# Substitutions in an antibody Fv against a YbaB/EbfC family protein

The target is a bacterial DNA-binding protein of the YbaB/EbfC family: MELRKEAKNIQAKLKKIHIEASDDNNNVKITMDAEQKVLKVEILQEVAKEQMESALVDAMNKAIKKSQEIAAENMKGILGDLSAGM

The starting Fv, with VH and VL each numbered sequentially, is: VH: QVQLQESGPGLVKPSETLSLTCTVSGGSISSSDYEWGWIRQPPGKGLEWIGSIYYFGETYYNPSLKSRVTISVDTSKNQFSLKMNSMTAADTAVYYCAREPLIRVKDYLIDDNNLFDYWGQGTLVTVSS VL: QSALTQPPSVSGAPGQRVAISCTGSSANIGAGNEVHWYQQLPRTAPKLLIYGNKPSSSGVPDRFSGSQSGTSASLVITGLQPEDEADYFCQSVDSSLDASVFGTGTKVTVL

The two are predicted to dock like this:
Amino acid sequence: MELRKEAKNIQAKLKKIHIEASDDNNNVKITMDAEQKVLKVEILQEVAKEQMESALVDAMNKAIKKSQEIAAENMKGILGDLSAGM
Amino acid sequence: QVQLQESGPGLVKPSETLSLTCTVSGGSISSSDYEWGWIRQPPGKGLEWIGSIYYFGETYYNPSLKSRVTISVDTSKNQFSLKMNSMTAADTAVYYCAREPLIRVKDYLIDDNNLFDYWGQGTLVTVSS
Amino acid sequence: QSALTQPPSVSGAPGQRVAISCTGSSANIGAGNEVHWYQQLPRTAPKLLIYGNKPSSSGVPDRFSGSQSGTSASLVITGLQPEDEADYFCQSVDSSLDASVFGTGTKVTVL
């Protein structure tokens, strides 16, 4: 029961983290929370369709990678606490 | 230096809708570094967070009020607004708008502090028949 | 509204130490969420005084300090001054409610 309560608290904390990522050329900006919910896509430059599609893939993958790193870091806190309580 | 000013009616009839606007000056509401909040204080009582909004329209509401609250932003006017439906005498309070800084860590912003660093002067809203 | 619990009032003579407790739960302070403190002088808006364990600005006197441990937090005023007479509110995030929650408020009286 304590572990489920801790997991719910971490989940709420992750929703409060805004991850910003842009493609290499700053054509698009993605804002995502650490649970990987996309909050906003902002088109910063008007570019050709193929270039925009590539920019979106780049920015999305960067945002997802950052969200996975942040989520893992917060889960380490939970696992560390459980280990210390042993 | 950023300043916030509440505006709207000071008297609302029971069952009607409160509509307040917060005008931000000395800074831009369109910054990704801040959220913008509404907090209220019944006379002689404590503070209650109503909700907050991010510049592109994402909202966060106090669950106890969510069913009757709408917060919106108008970046072209540098303003954000509160609408609260079905007002009762229990909603009589001073209403404050406030700025909520996010913490930037490299490539991301942390919104887990919910601290309010600048407040408007507040506006008393009385609900009376 | 769910609230963090504070004593309704505390008092002290000028120069003395007072402490204001802020009691929460495992869902807020106990989840590791920081505690902020606001000072509200009579008939004014609240002013951010302490965020986390740090003063909000260089204008906050050194006599104010905050701390937290477990599910509780404390604001300590050392060397109490007449101008410290005000209401003080703690505030944190409640992770289970997904909401900002304030304390019930403490009136500090300077004797």

All structures and binding outcomes here are computed predictions, and none comes from an experiment.

## Round 1: VH F56E and D111Y

The starting design is the first reference. VH F56, in CDR-H2, rests against target strand residues T31, L39 and K40. VH D111, in CDR-H3, lies against target K16 and shares a backbone hydrogen bond with it.

The double substitution ranks worse, and its pose cannot be predicted reliably. Putting a charge against L39 and removing an acid beside K16 are both plausible costs, but this variant cannot separate them.

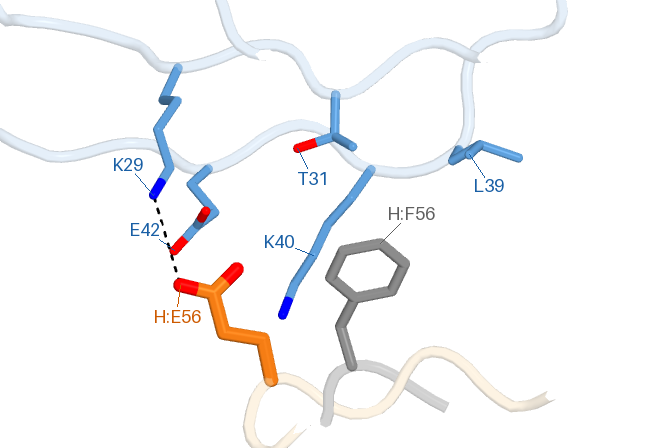
VH F56E near target T31, L39 and K40, with the old side chain in gray, the new one in orange and target residues in blue. Dashes in these pictures mark polar contacts in a single prediction; a bond that most other predictions lack is treated as absent in the text.

## Round 2: VL A27P

VL A27, in CDR-L1, has no persistent contact with the target. Proline here is predicted to be neutral, and the reference stays. P27 makes no lasting contact either, so the position probably contributes little.

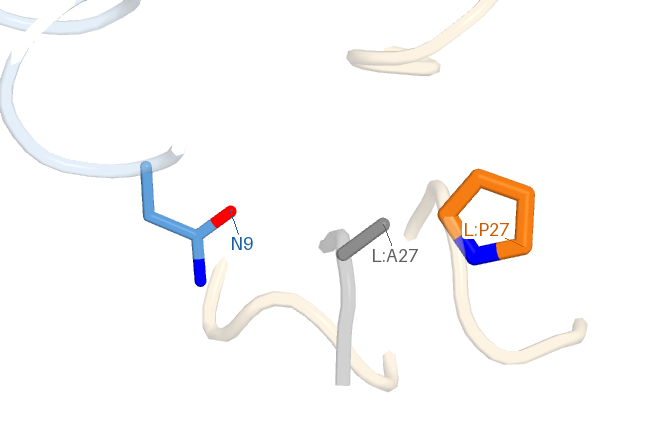
VL A27P with target N9.

## Round 3: VH Y60W and D107N

VH Y60, in CDR-H2, hydrogen-bonds to target H18. VH D107, in CDR-H3, shares a backbone hydrogen bond with target E20 and lies against K66, forming a salt bridge.

The pair ranks about level with the reference and is not kept. W60 only grazes H18, and N107 only brushes target H18, I19, E20 and K66, while VH Y55 now leans on target E42. Either the lost bonds matter little or the effects cancel.

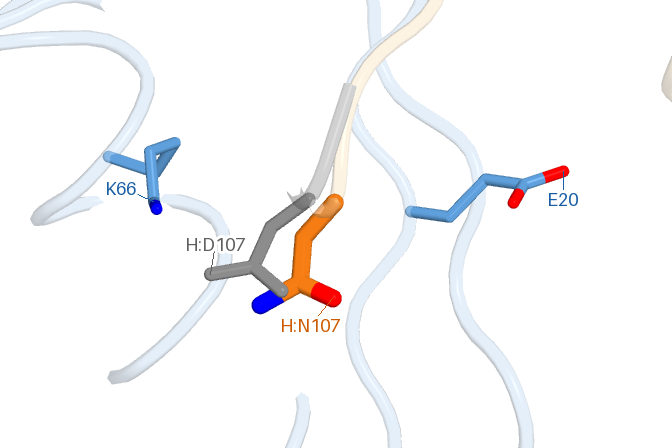
VH D107N beside target E20 and K66.

## Round 4: VH Y60K

This time VH Y60, with its hydrogen bond to target H18, is replaced alone. The variant ranks better and becomes the reference.

K60 has no stable target contact, although VH Y55 again settles against target E42. The tyrosine's hydrogen bond appears dispensable, but the contacts do not clearly explain the gain.

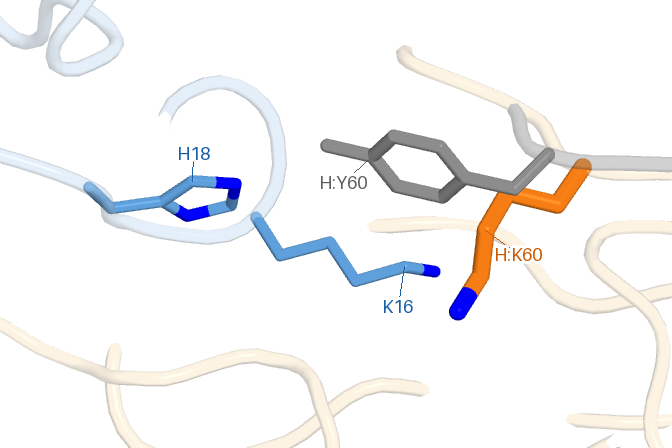
VH Y60K near target K16 and H18.

## Round 5: VH F56V

Valine replaces the VH F56 ring that covers target T31, L39 and K40. This is predicted to impair binding severely, and the model finds no dependable pose. Valine is hydrophobic but short, which suggests that this patch needs reach and a broad surface as well as nonpolar character.

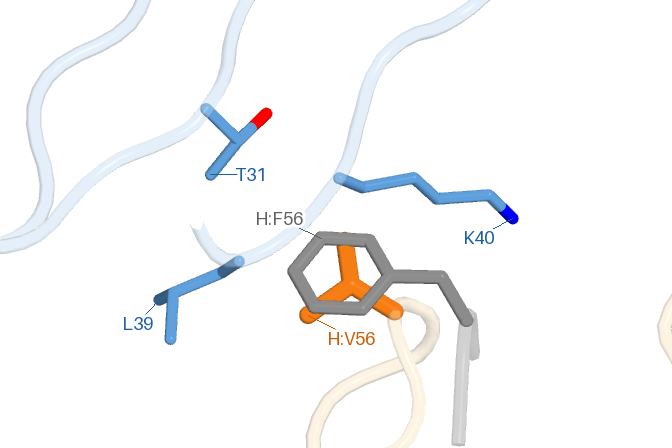
VH F56V with target T31, L39 and K40.

## Round 6: VH F56Q

The same VH ring, against target T31, L39 and K40, now becomes glutamine. The design ranks far lower, with its placement again uncertain. Glutamine is longer than valine, but a flexible chain ending in a polar amide is probably a weak substitute for a flat, nonpolar face.

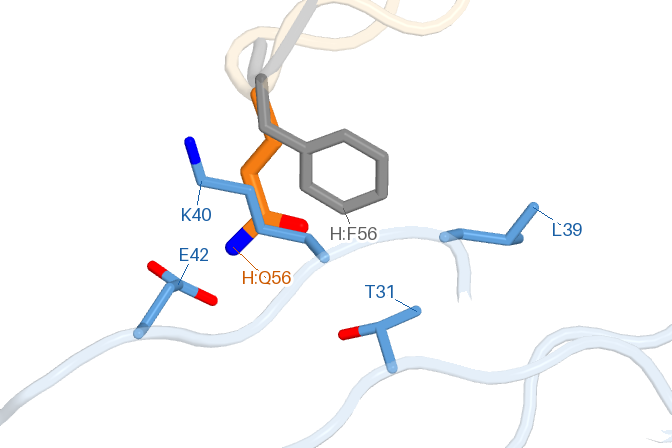
VH F56Q, laid onto the earlier design's pose, near target T31, L39, K40 and E42.

## Round 7: VH Y55F

VH Y55, in CDR-H2, sits against target E42 and hydrogen-bonds to it. Phenylalanine makes a much poorer predicted binder, with no trustworthy pose. Only the hydroxyl is removed, so its hydrogen bonding likely helps to position this loop.

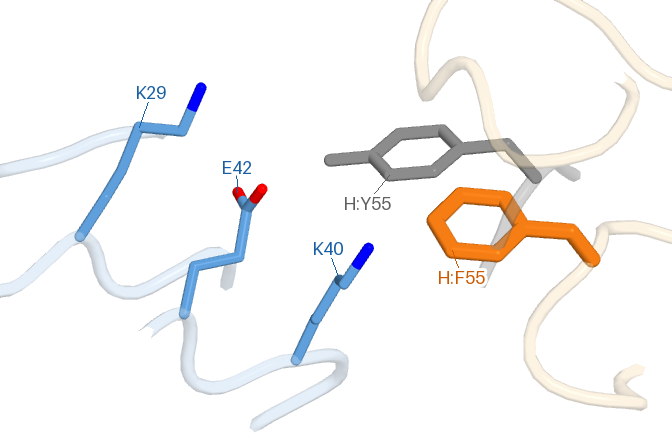
VH Y55F near target K29, K40 and E42.

## Round 8: VH F56W and VL D98Q

VH F56 contacts target T31, L39 and K40, and VL D98, in CDR-L3, forms a salt bridge with target K16. Together the substitutions are predicted to be deleterious.

W56 covers the same patch and extends to target H18, but VH E58 loses contact with L39 and VL Q98 no longer holds K16. A larger ring can evidently fit in the model. The cost could come from its bulk, the missing salt bridge or both.

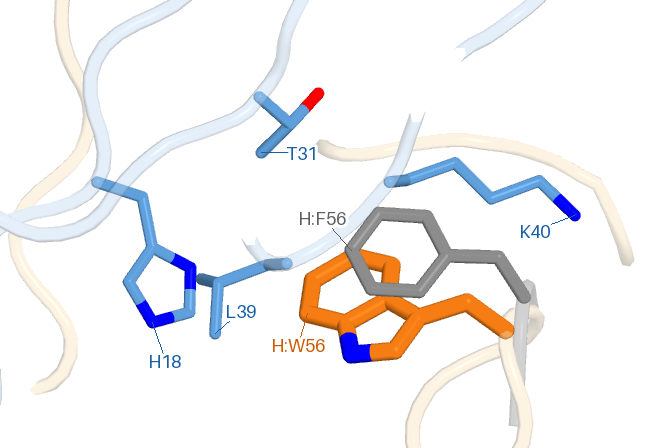
VH F56W against target H18, T31, L39 and K40.

## Round 9: VH D107N and I110R

In the reference, VH D107 lies against target K66 and pairs with its charge, while VH I110, also in CDR-H3, only skims target K16. The combination ranks higher, and both substitutions are carried forward.

N107 stays against K66 without the salt bridge, and R110 lightly touches target K16 and I17. Removing an acid near target E20 may help, as may replacing a little-used hydrophobe with a polar residue. Neither is tested alone, so the credit cannot be assigned.

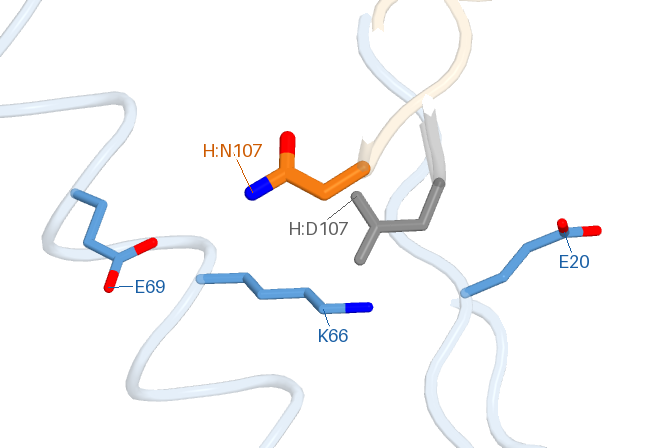
VH D107N among target E20, K66 and E69.

## Round 10: VH Y108I

VH Y108, in CDR-H3, contacts target strand residues I17 and I19 and helix residue I70. Isoleucine is predicted to improve binding, and this variant becomes the reference.

I108 nestles against target I19 and K66. Its neighbor VH N107 now lies against target E20 and shares a backbone hydrogen bond with it, and VH E58 gains a hydrogen bond to H18. The smaller side chain may fit better between strand and helix, letting the loop close onto the strand.

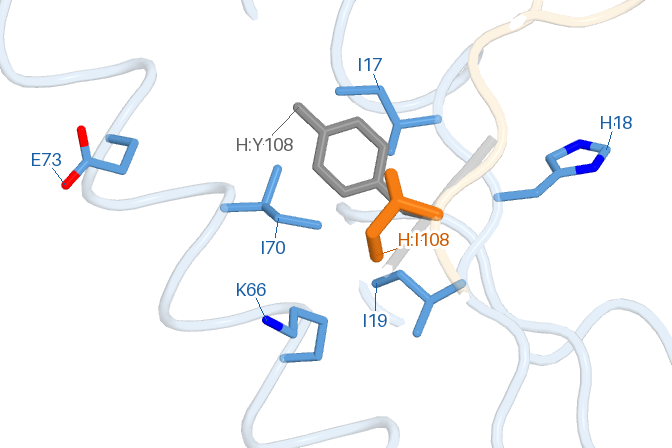
VH Y108I with target I17, I19, K66 and I70.

## Round 11: VH L109S

VH L109, in CDR-H3, shares a backbone hydrogen bond with target H18 and rests on E20. With serine the design ranks far worse and has no well-defined pose. Serine has the same backbone groups, so leucine's bulk probably matters, perhaps by supporting the loop and shielding that bond from water.

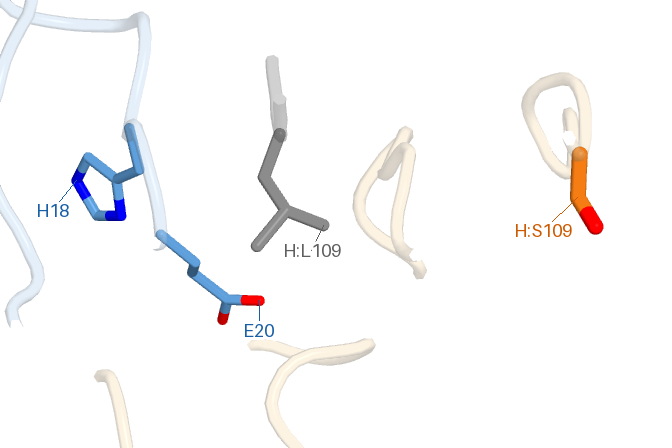
VH L109S, laid onto the earlier design's pose, beside target H18 and E20.

## Round 12: VH L109F

VH L109, bonded to the target H18 backbone and touching E20, now becomes phenylalanine. The result is a poorer predicted binder.

F109 keeps the backbone bond and contacts target H18, E20 and T31. However, VH Y54 leaves H18 and hydrogen-bonds to E20 instead. The ring may crowd its neighbors, a reminder that wider contact need not mean a better fit.

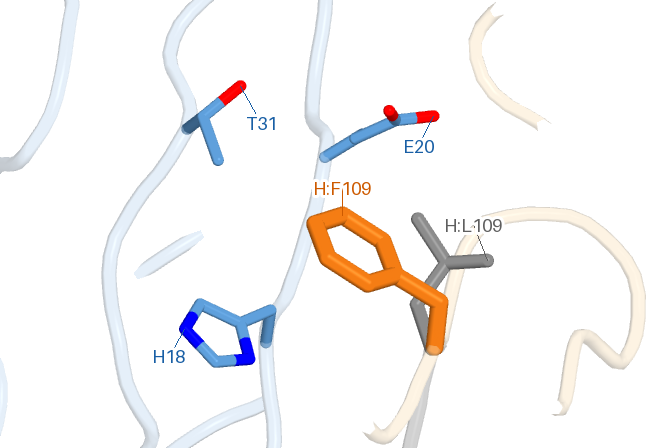
VH L109F against target H18, E20 and T31.

## Round 13: VH E35N and K106E

Neither VH E35, in CDR-H1, nor VH K106, in CDR-H3, touches the target consistently. The pair is predicted to be beneficial, and both enter the reference.

The new residues also lack lasting contacts, but the interface shifts. VH Y55 leaves target E42 to lie against H18 and hydrogen-bond to it, while VH Y54 loses its contact with H18. VH S30 gains a hydrogen bond to target K40 that involves the backbone. An indirect effect on loop shape or charge seems likely, though neither substitution can be singled out.

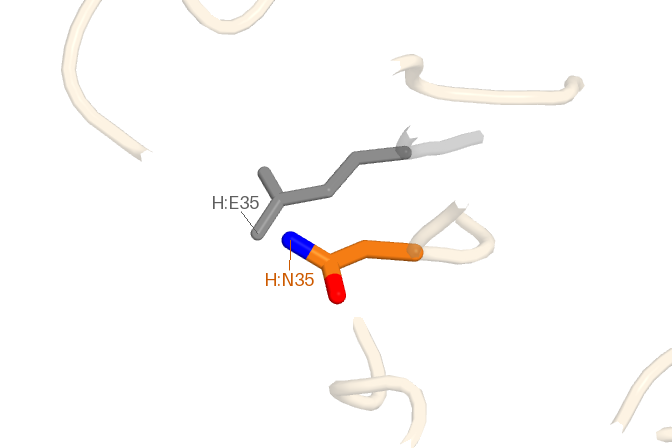
VH E35N, with no target residue close enough to be drawn.

## Round 14: VH Y55L

VH Y55 now hydrogen-bonds to target H18 and fits against H18, T31 and K40. Leucine is predicted to be strongly deleterious.

L55 only grazes K40. VH S32 loses its hydrogen bond to target E20, VH D111 leaves H18, and VH D33 comes close to the like charge of E20. New contacts from VH F56 to K40 and VH N107 to the E20 backbone apparently do not compensate. Taken with Y55F, this suggests that the position needs a hydroxyl presented on a ring.

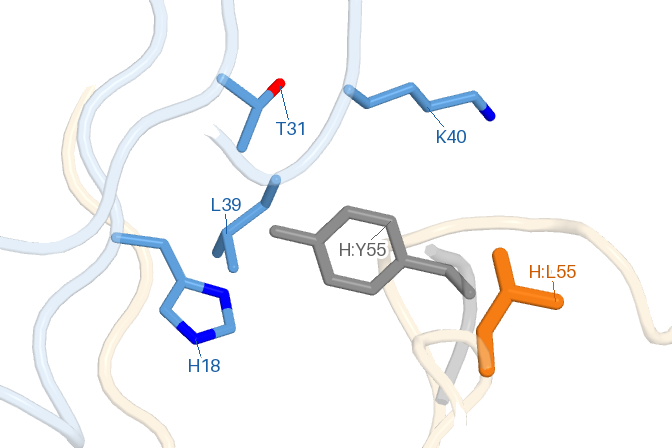
VH Y55L near target H18, T31, L39 and K40.

## Round 15: VH E58Y and N107F

VH E58, in CDR-H2, forms a salt bridge with target loop residue K37. VH N107 lies against target E20, joined backbone to backbone by a hydrogen bond.

The variant ranks much lower, and no reliable pose emerges. Tyrosine cannot supply the charge pair, and phenylalanine may be too bulky and nonpolar between target E20 and K66. Either could be responsible.

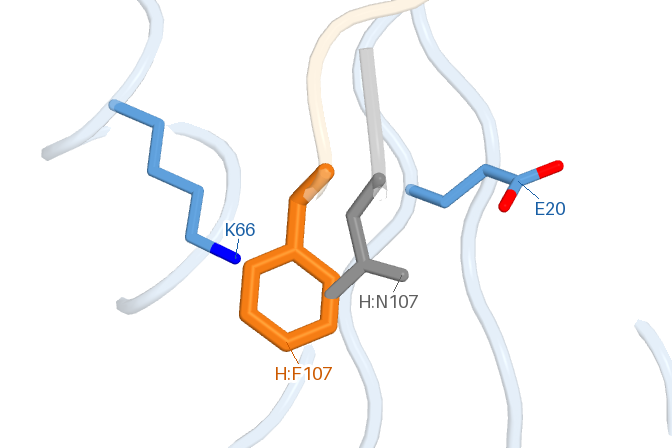
VH N107F beside target E20 and K66.

## Round 16: VH I108Y

VH I108, which contacts target I19 and K66, returns to the starting tyrosine. This reversal is predicted to impair binding greatly.

Y108 reaches target I17 and I70 again, and VH L102 comes against H18. Meanwhile VH N107 loses its backbone bond and packing with E20, and VH L109 no longer packs against H18. This mirrors round 10 and supports the idea that the ring holds the loop away from the strand.

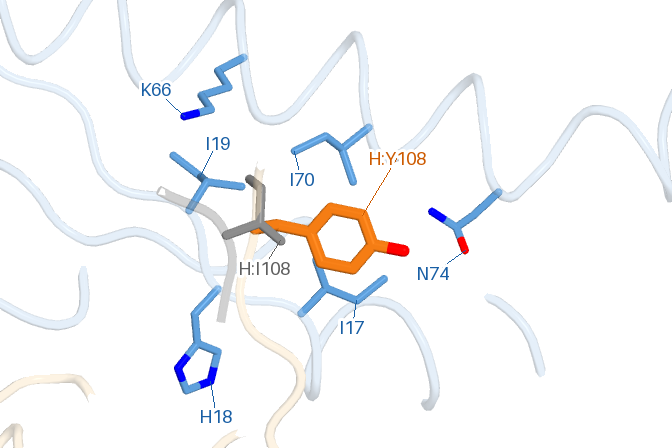
VH I108Y among target I17, I19, K66 and I70.

## Round 17: VH F56D and I108N

VH F56 rests on target L39, and VH I108 on target I19 and K66. Substituting both gives a far poorer predicted binder whose pose is unresolved. Each puts a small polar group against a nonpolar surface. The earlier F56 variants make aspartate a likely contributor, while the share of N108 is unknown.

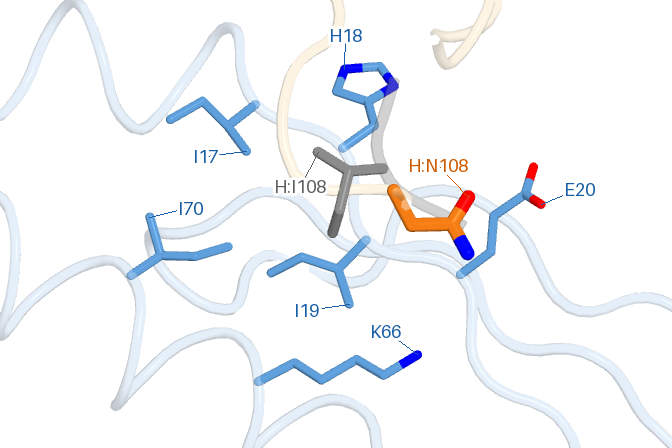
VH I108N near target I17, I19, K66 and I70.

## Round 18: VH L102F

VH L102, in CDR-H3, makes only glancing contact with target H18. With phenylalanine the design ranks far worse.

F102 does press against H18, but VH D111 loses its contact there, VH Y55 leaves target T31, and the salt bridge from VL D98 to target K16 disappears. The ring probably displaces more useful interactions in an already crowded region.

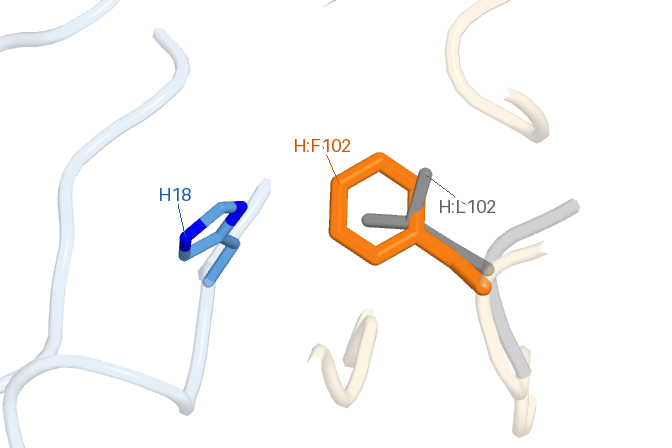
VH L102F beside target H18.

## The resulting design

The best design overall is the reference from round 13, carrying VH E35N, Y60K, K106E, D107N, Y108I and I110R with VL unchanged. It ranks far higher than the start, and its interface is predicted with confidence.

Its sequence is: VH: QVQLQESGPGLVKPSETLSLTCTVSGGSISSSDYNWGWIRQPPGKGLEWIGSIYYFGETKYNPSLKSRVTISVDTSKNQFSLKMNSMTAADTAVYYCAREPLIRVENILRDDNNLFDYWGQGTLVTVSS VL: QSALTQPPSVSGAPGQRVAISCTGSSANIGAGNEVHWYQQLPRTAPKLLIYGNKPSSSGVPDRFSGSQSGTSASLVITGLQPEDEADYFCQSVDSSLDASVFGTGTKVTVL

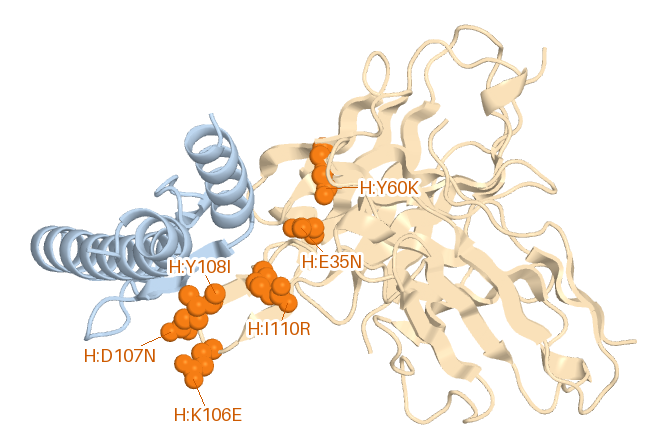
The final complex, with the target in pale blue, the binder in pale orange and side chains that differ from the start as orange spheres.

## What this target wants from a binder

The predictions favor a CDR-H3 that runs along the target from K16 to E20, with backbone hydrogen bonds from VH N107 to E20, L109 to H18 and D111 to K16. Medium-sized aliphatic side chains suit this loop: isoleucine at VH 108 against target I19 and K66, and leucine at VH 102 and 109 beside H18.

In CDR-H2 they favor aromatics. VH 55 does best as tyrosine, hydrogen-bonding to target H18 and covering T31 and K40, and VH 56 as phenylalanine on target L39.

Polar partners complete the modelled interface, although their individual worth is untested. VH S32 and R104 engage target E20, VH S30 meets K40, and VH E58 pairs with K37. Target K16 is met by VH D112 and VL D98. Lysine is favored over tyrosine at VH 60 despite ending up near the like charge of K16, so contacts alone do not explain every preference.

The predictions argue against aromatic rings at VH 102, 108 and 109, against shrinking VH 109 to serine, against small or polar residues at VH 56, and against losing the hydroxyl at VH 55. They favor side chains that leave the backbone pairing and neighboring contacts intact over those that simply touch more of the target.